# Shaping a minibinder against FliS

A glutamate juts from a helix of FliS, offering its charged tip to an arginine and its carbon stem to nonpolar neighbors. It marks one side of the site we are exploring on this flagellar secretion chaperone from Gammaproteobacteria.

Here is the target: MNAQVALRGYNNVKVDAGVAGASAHGLIQMLYDGLLERMAQLKGAIEQKNIELKHLKVNQATSIVLGLREALDSNQGDELAARLDSLYDYIQRQLWKAHVNDSPEVVDECVTLVVEISSAWREISSNAH

And here is our starting minibinder, 88 residues long: DEELSEEEVLELAKKLLREAREIASDPSGLSPEEKLRKLREFMEENIELFARIVEQYEESGKFDELLDSPFYRKIVKIFAGFRRLLSS

Here is the predicted structure of the unmutated complex.
Amino acid sequence: MNAQVALRGYNNVKVDAGVAGASAHGLIQMLYDGLLERMAQLKGAIEQKNIELKHLKVNQATSIVLGLREALDSNQGDELAARLDSLYDYIQRQLWKAHVNDSPEVVDECVTLVVEISSAWREISSNAH
Amino acid sequence: DEELSEEEVLELAKKLLREAREIASDPSGLSPEEKLRKLREFMEENIELFARIVEQYEESGKFDELLDSPFYRKIVKIFAGFRRLLSS
């Protein structure tokens, strides 16, 4: 799936999305923030050629994406959940590609996607008030 | 709220998953809609438990320790169990 098409679909349904409970919303936001931070650290590790830190940070980032995929997006409804799952799958594959190819540019692509998803998530909760 | 230990969270999450599996497997109990509602309620309780302990780790600057721990892998696996029940 094209990542920008999936992002547009996610943004278009944000008004109709059910509001997650306060605990679920906060958890998802903490996971997005943690993911962004680990991807920045992964990029730094690639640039510094720090193999051990690179492995650690790609594994931590992947663990966060897995948590988002497996546990938390089931609360979004079937159509939206499928679109988010495809985005998370793409991000996982691209993080691995960035790690294998030592490509900070691929990390930057992942960061852009997560920023967009995180921003849309934050707006959904704000508008529900 | 009070701090929760990883062991307490895992035990509560495992208990909730067992109860959810019992609801899902009872052929004579609830309508499919009622089963789905109860499963989502158990999932919401698990999310609240996880949110509290993640918040504790984040506030203390220990998020890396959480991500590196066997606890994170175990709790995500329990959530995957819930996801499978909700999709069945």
């Amino acid at each position: 799936m094209n990542a920008q098409v999936a992002l547009r679909g996610y943004n278009n349904v944000k008004v109709d999305a059910g509001v997650a409970g306060a605990s679920a919303h906060g958890l998802i936001q903490m996971l997005y923030d943690g993911l962004l931070e680990r991807m920045a650290q992964l990029k730094g590790a690639i640039e510094q050629k720090n193999i051990e830190l690179k492995h650690l940070k790609v594994n931590q980032a992947t663990s966060i994406v897995l948590g988002l995929r497996e546990a938390l997006d089931s609360n979004q409804g079937d159509e939206l959940a499928a679109r988010l799952d495809s985005l998370y799958d793409y991000i996982q594959r691209q993080l691995w590609k960035a790690h294998v190819n030592d490509s900070p540019e691929v990390v930057d692509e992942c960061v852009t996607l997560v920023v967009e998803i995180s921003s849309a998530w934050r707006e959904i909760s704000s508008n529900a008030h | 709220d009070e701090e929760l230990s990883e062991e307490e969270v895992l035990e509560l999450a495992k208990k909730l998953l067992r109860e959810a599996r019992e609801i899902a497997s009872d052929p004579s109990g609830l309508s499919p809609e009622e089963k789905l509602r109860k499963l989502r309620e158990f999932m919401e309780e698990n999310i609240e438990l996880f949110a509290r302990i993640v918040e504790q780790y984040e506030e203390s600057g220990k998020f890396d320790e959480l991500l590196d721990s066997p606890f994170y892998r175990k709790i995500v696996k329990i959530f995957a169990g819930f996801r499978r029940l909700l999709s069945s």

Every structure and every verdict on binding comes from computed models of the interface, with nothing measured.

The binder's second helix lies along the target's Ser23, Ala24, Leu27 and Met30. Its third meets the target's Arg38, Lys57, Gln60 and Ile64, and its fourth crosses that glutamate, Glu70. Mutations are always in the binder, and each design is built on the running best and compared with it.

## The periphery and the second helix

We begin with lysine in place of Leu36 and alanine in place of Ser87. Predicted affinity rises, and this becomes the running best. Neither position touches the target consistently, before or after, so the contacts leave the gain unexplained.

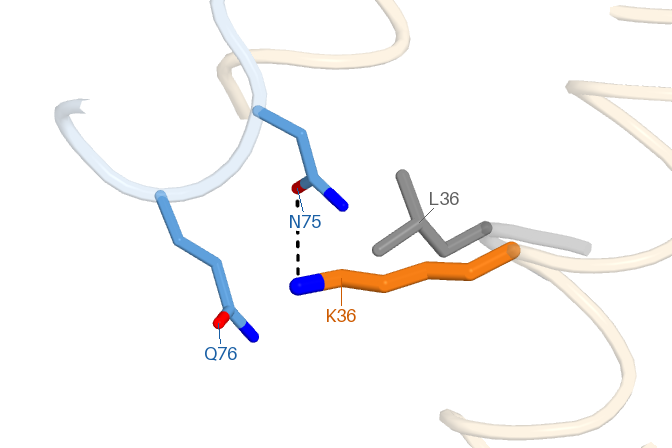
Lysine in place of Leu36 with the target's Asn75 and Gln76; close-ups show old side chains in gray, new ones in orange and target residues in blue. Each close-up shows one of several predicted models, with close polar atoms joined by dashes; some don't hold up in repeat predictions, and the text doesn't count them.

Arginine in place of Glu58 is expected to make a far weaker binder. The glutamate has no lasting contact, and the new complex cannot be modelled reliably, so the cause is unclear.

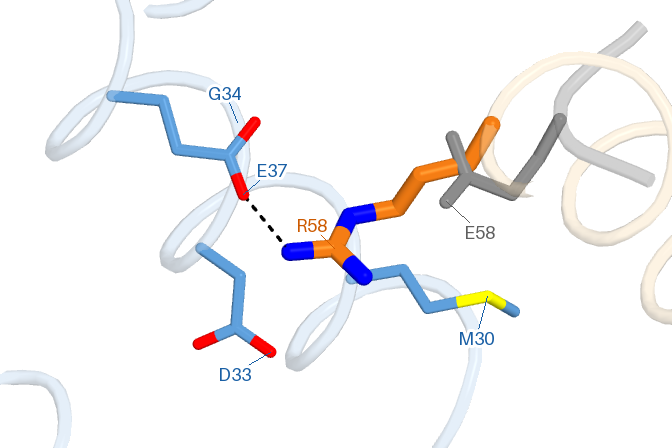
Arginine in place of Glu58, with the target's Met30, Asp33, Gly34 and Glu37.

With aspartate in place of Glu44 and lysine in place of Val54, predicted affinity falls sharply. Glu44 only grazes the target's Lys14, but Val54 rests against the target's Leu27 and Met30. The new arrangement is uncertain, though a charge on that greasy patch is the likelier problem.

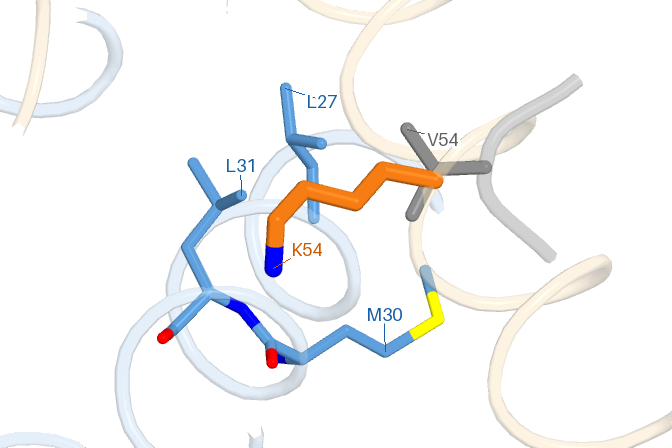
Lysine in place of Val54, overlaid on the earlier pose, with the target's Leu27, Met30 and Leu31.

## The third and fourth helices

Proline in place of Leu67 is predicted to destabilize the complex severely. The leucine nestles against the target's Arg38, Gln60 and Ile64. Proline has less reach and disrupts helical hydrogen bonding, either of which could explain why no convincing complex emerges.

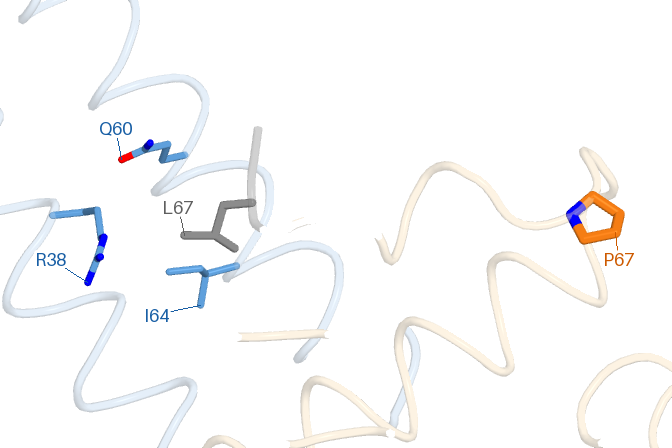
Proline in place of Leu67, overlaid on the earlier pose, with the target's Arg38, Gln60 and Ile64.

Now put methionine in place of Arg83. Predicted affinity decreases steeply. The arginine lies along the target's Glu70 and forms salt bridges with both it and the target's Asp85. Methionine is long and flexible but uncharged, which suggests the charge matters.

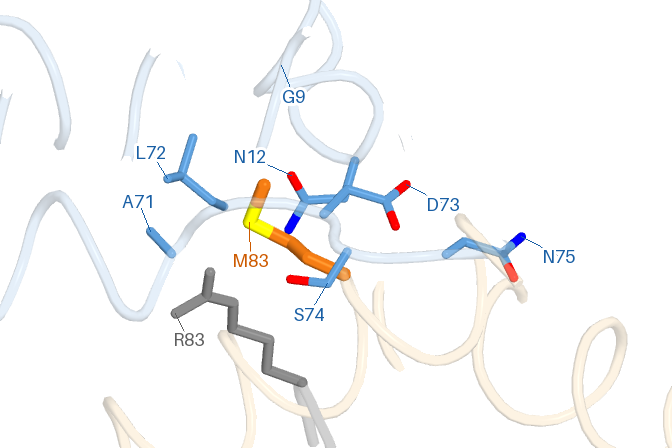
Methionine in place of Arg83, overlaid on the earlier pose, with target residues including Ala71, Leu72 and Asp73.

## Along the nonpolar face and its rim

Threonine in place of Arg40, with isoleucine in place of Val54, leaves predicted affinity about level, and the running best stands. Position 40 goes from no regular contact to brushing the target's Asn12. Isoleucine keeps valine's contacts with the target's Leu27 and Met30, apparently an acceptable nonpolar substitute, although Phe63 loses the target's Ile64.

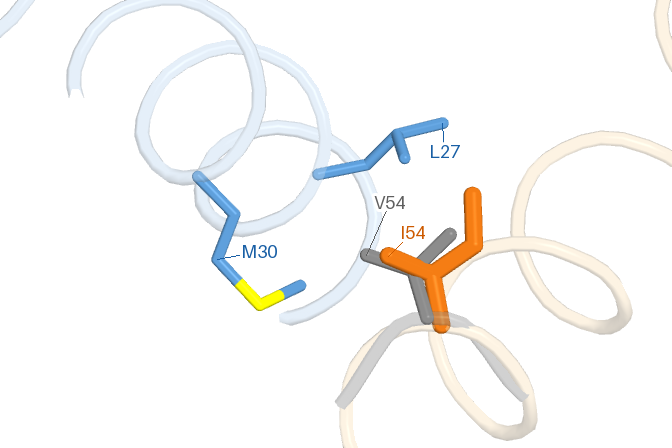
Isoleucine in place of Val54, with the target's Leu27 and Met30.

Take leucine in place of Phe50 and arginine in place of Leu67. We expect a much weaker binder. The first shrinks a side chain touching the target's Leu27; the second brings positive charge toward the target's Arg38. Without a dependable model, either could be responsible.

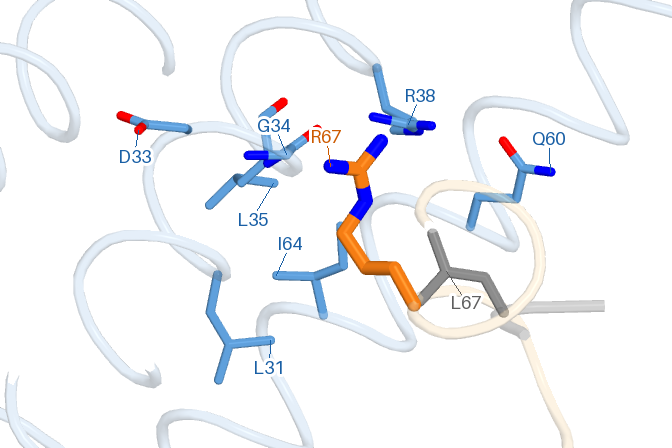
Arginine in place of Leu67, overlaid on the earlier pose, with target residues including Arg38, Gln60 and Ile64.

For tyrosine in place of Arg40 and asparagine in place of Glu48, predicted affinity falls. Tyrosine gains a contact with the target's Asn75, and asparagine hydrogen-bonds to the target's Ser23, which glutamate only skimmed. But the binder also moves, and the added contacts don't account for the loss.

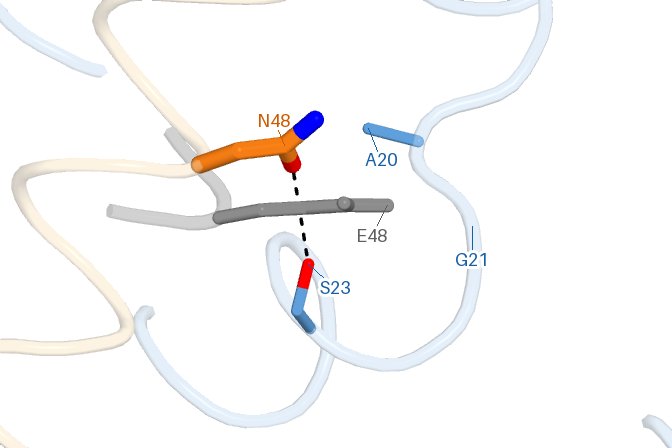
Asparagine in place of Glu48, with the target's Ala20, Gly21 and Ser23.

Isoleucine in place of Ala51, together with histidine in place of Tyr72, is predicted to destabilize the complex greatly. Ala51 sits against the target's Ser23, while Tyr72 leans on the target's Ser63 and hydrogen-bonds to its backbone. Isoleucine may crowd its spot, or the shorter histidine may miss that bond.

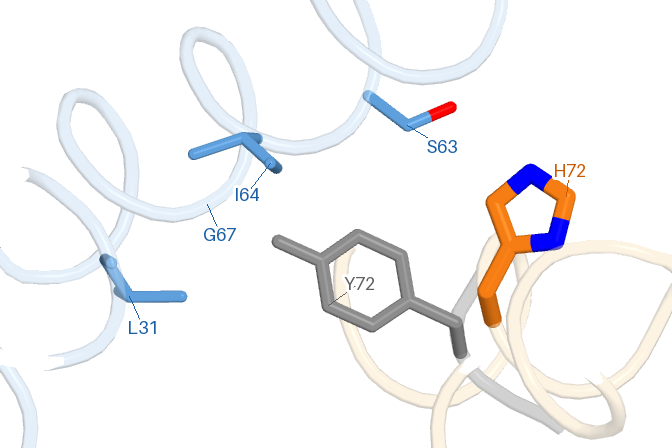
Histidine in place of Tyr72, overlaid on the earlier pose, with the target's Leu31, Ser63, Ile64 and Gly67.

When we try tyrosine in place of Ala51 and glutamine in place of Phe63, predicted affinity falls a long way. Position 51 again grows beside the target's Ser23, and the binder gives up a ring covering the target's Gly34, Arg38 and Ile64. Glycine leaves room that a flat ring can fill, but the two effects can't be separated.

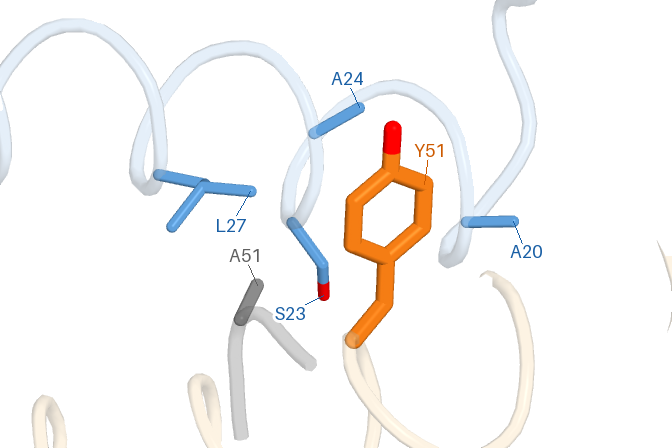
Tyrosine in place of Ala51, with the target's Ala20, Ser23, Ala24 and Leu27.

## Around the target's Glu70

Phenylalanine in place of Arg83 is expected to give a far weaker binder. Like methionine, the ring cannot form salt bridges with the target's Glu70 and Asp85, so nonpolar bulk seems a poor substitute for charge.

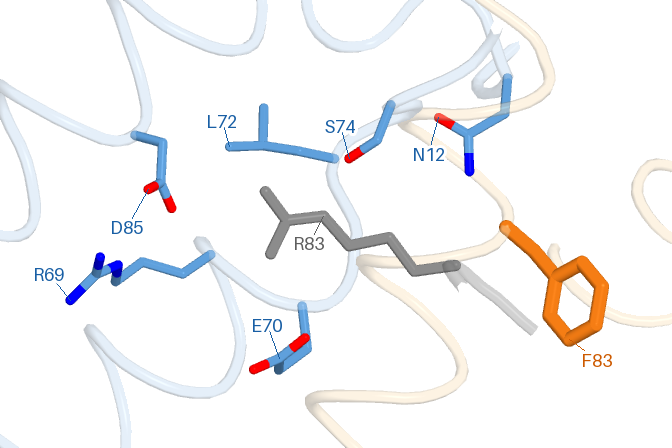
Phenylalanine in place of Arg83, overlaid on the earlier pose, with target residues including Arg69, Glu70 and Asp85.

Next come alanine in place of Asp68 and leucine in place of Phe79. Predicted affinity increases, and both mutations are carried forward. Alanine gives up a hydrogen bond to the target's Gln60, while leucine keeps the ring's contact with the target's Glu70. The binder repositions, and Leu67 leaves the target's Arg38. Perhaps smaller side chains let the helices settle better, though neither mutation is tested alone.

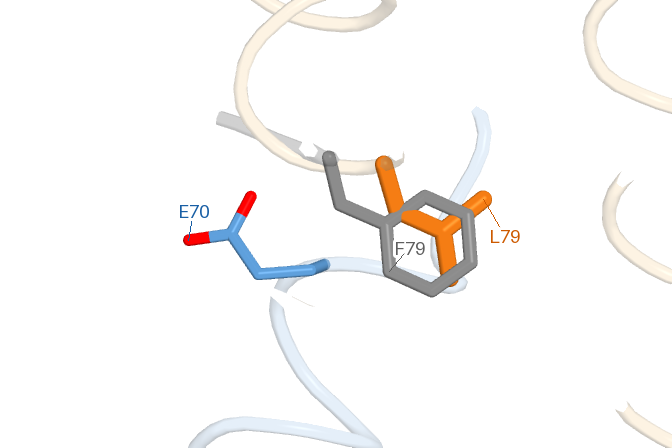
Leucine in place of Phe79, with the target's Glu70.

Proline in place of Glu55 and leucine in place of Arg83 are predicted to destabilize the complex drastically. Glu55 touches the target's Met30, and proline may distort its helix. Leucine removes a like-charge encounter with the target's Arg69, but also both salt bridges, as the other replacements here do.

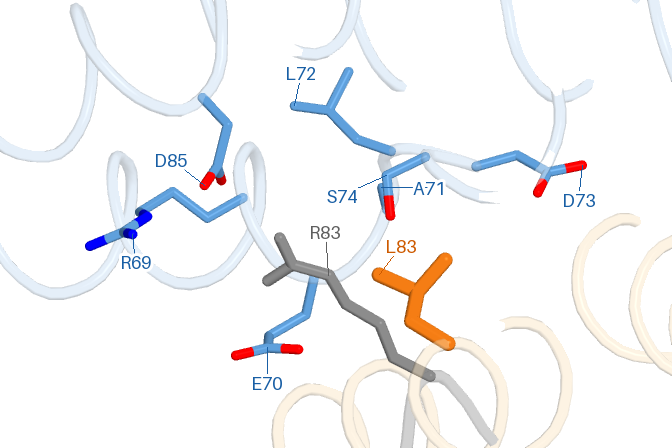
Leucine in place of Arg83, overlaid on the earlier pose, with target residues including Arg69, Glu70 and Asp85.

With lysine in place of Met43, predicted affinity rises, giving a new running best. Methionine only brushes the target's Glu70, whereas lysine hydrogen-bonds to the backbone of the target's Glu70 and Leu72. The target's helix gives way to a loop here, and exposed carbonyls plausibly welcome a positive amine. The binder shifts too, taking Glu48 off the target's Ser23.

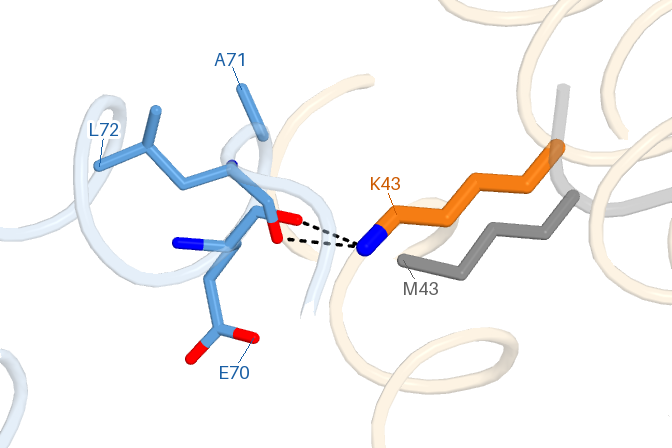
Lysine in place of Met43, with the target's Glu70, Ala71 and Leu72.

## Beside the target's Ile64

Histidine in place of Arg40 plus glutamate in place of Phe63 is expected to yield a much weaker binder. Arg40 by now touches the target's Asp73 and hydrogen-bonds to its Asn75. Both those contacts and the ring's cover of the target's Gly34, Arg38 and Ile64 are at stake, and the model is too uncertain to say which matters.

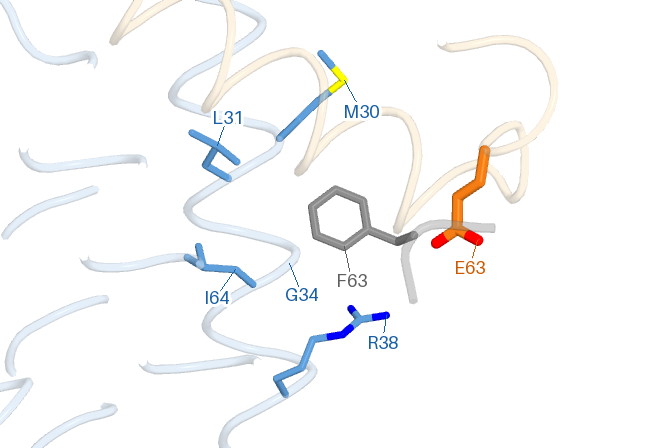
Glutamate in place of Phe63, overlaid on the earlier pose, with target residues including Gly34, Arg38 and Ile64.

What about tryptophan in place of Tyr72? Predicted affinity hardly changes, so tyrosine stays. The larger ring still hydrogen-bonds to the target's Ser63 and reaches its Leu31 and Gly67. Glu48 regains the target's Ser23, but Phe50 and Val76 lose the target's Leu27 and Gly67, respectively; the changes may simply cancel.

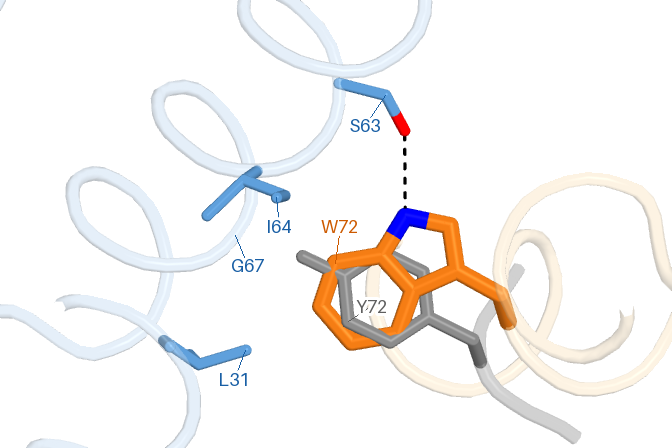
Tryptophan in place of Tyr72, with the target's Leu31, Ser63, Ile64 and Gly67.

Given arginine in place of Leu4 and glutamate in place of Leu67, predicted affinity decreases dramatically. Leu4 sits in a loop with no persistent target contact, while Leu67 lies against the target's Gln60 and Ile64. Suspicion falls on position 67, where a charged group would replace nonpolar contact.

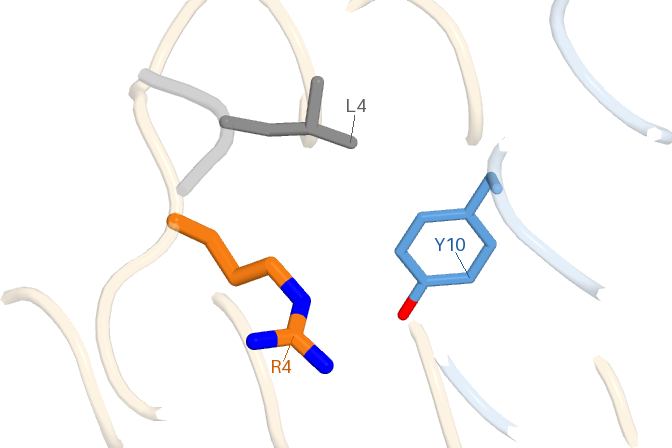
Arginine in place of Leu4, overlaid on the earlier pose, with the target's Tyr10.

## Around the target's Leu27 and Ala71

Methionine in place of Ile47 and lysine in place of Glu48 are predicted to stabilize the complex, and both join the running best. Methionine keeps the target's Ala24 and trades its Ala71 for Leu27 and Ile28, perhaps because an unbranched chain reaches further. Lysine rests on the target's Ser23, where glutamate only grazed the neighboring Ala22.

Elsewhere, Lys43 moves a backbone hydrogen bond from the target's Glu70 to Ala71, and Arg83 gains one to the target's Arg69. Phe50 and Phe63 lose the target's Leu27 and Ile64, respectively, and Glu58 nears the like-charged Asp33 of the target. The credit belongs to the pair.

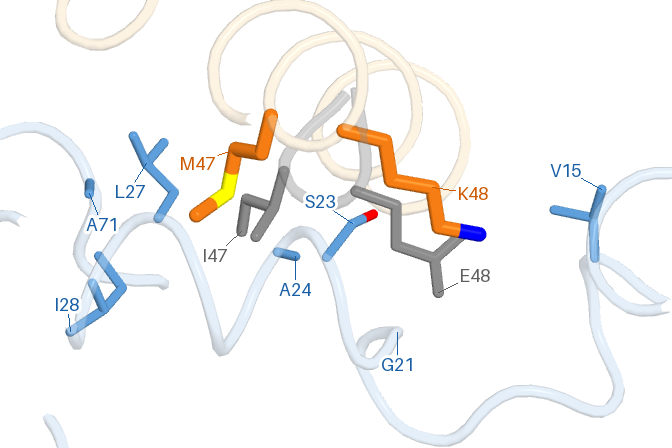
Methionine in place of Ile47 and lysine in place of Glu48, with target residues including Ser23, Ala24, Leu27 and Ile28.

With aspartate in place of Glu55 and tyrosine in place of Leu79, predicted affinity falls. Position 55 still meets the target's Met30, and position 79 its Glu70 and Ala71. Phe50 and Phe63 recover their lost contacts, while Lys48 leaves the target's Ser23. These exchanges offer no clear explanation.

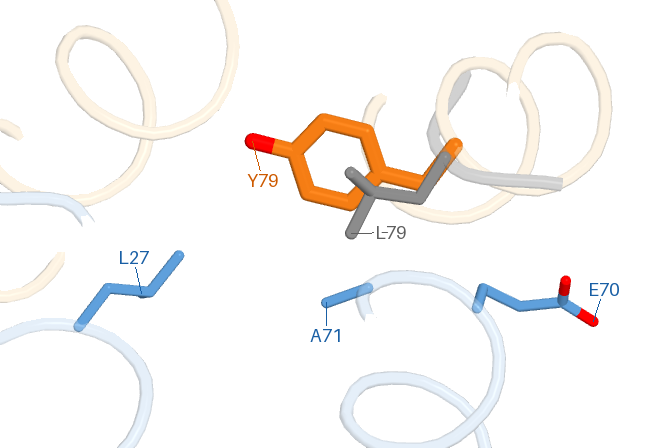
Tyrosine in place of Leu79, with the old binder overlaid on the new pose and the target's Leu27, Glu70 and Ala71.

## What FliS wants from a binder

The overall best carries Lys36, Lys43, Met47, Lys48, Ala68, Leu79 and Ala87. It is expected to be a far stronger binder than the start, and its interface is modelled with confidence.

Its sequence is: DEELSEEEVLELAKKLLREAREIASDPSGLSPEEKKRKLREFKEENMKLFARIVEQYEESGKFDELLASPFYRKIVKILAGFRRLLAS

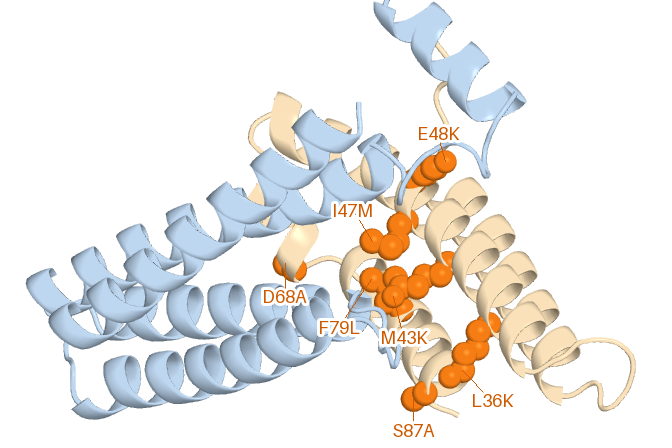
The whole final complex, with the target in pale blue, the binder in pale orange and side chains that differ from the start as orange spheres.

The predictions favor arginine at binder position 83, bridging the target's Glu70 and Asp85, and lysine at 43, bonding to the target's backbone at Ala71 and Leu72. They favor nonpolar side chains at 47 and 54 over the target's Leu27 patch, phenylalanine at 63 against its Gly34, and leucine at 67 against its Ile64. Position 72 accepts a large, hydrogen-bonding ring by the target's Ser63. Asp64 pairs with the target's Arg38 and Lys57, though it is never varied.

The predictions argue most clearly against nonpolar replacements at 83, proline at 67 and arginine at 58. With less certainty, since these mutations come in pairs, they also discourage bulk at 51 and polar or charged side chains at 54, 63 and 67.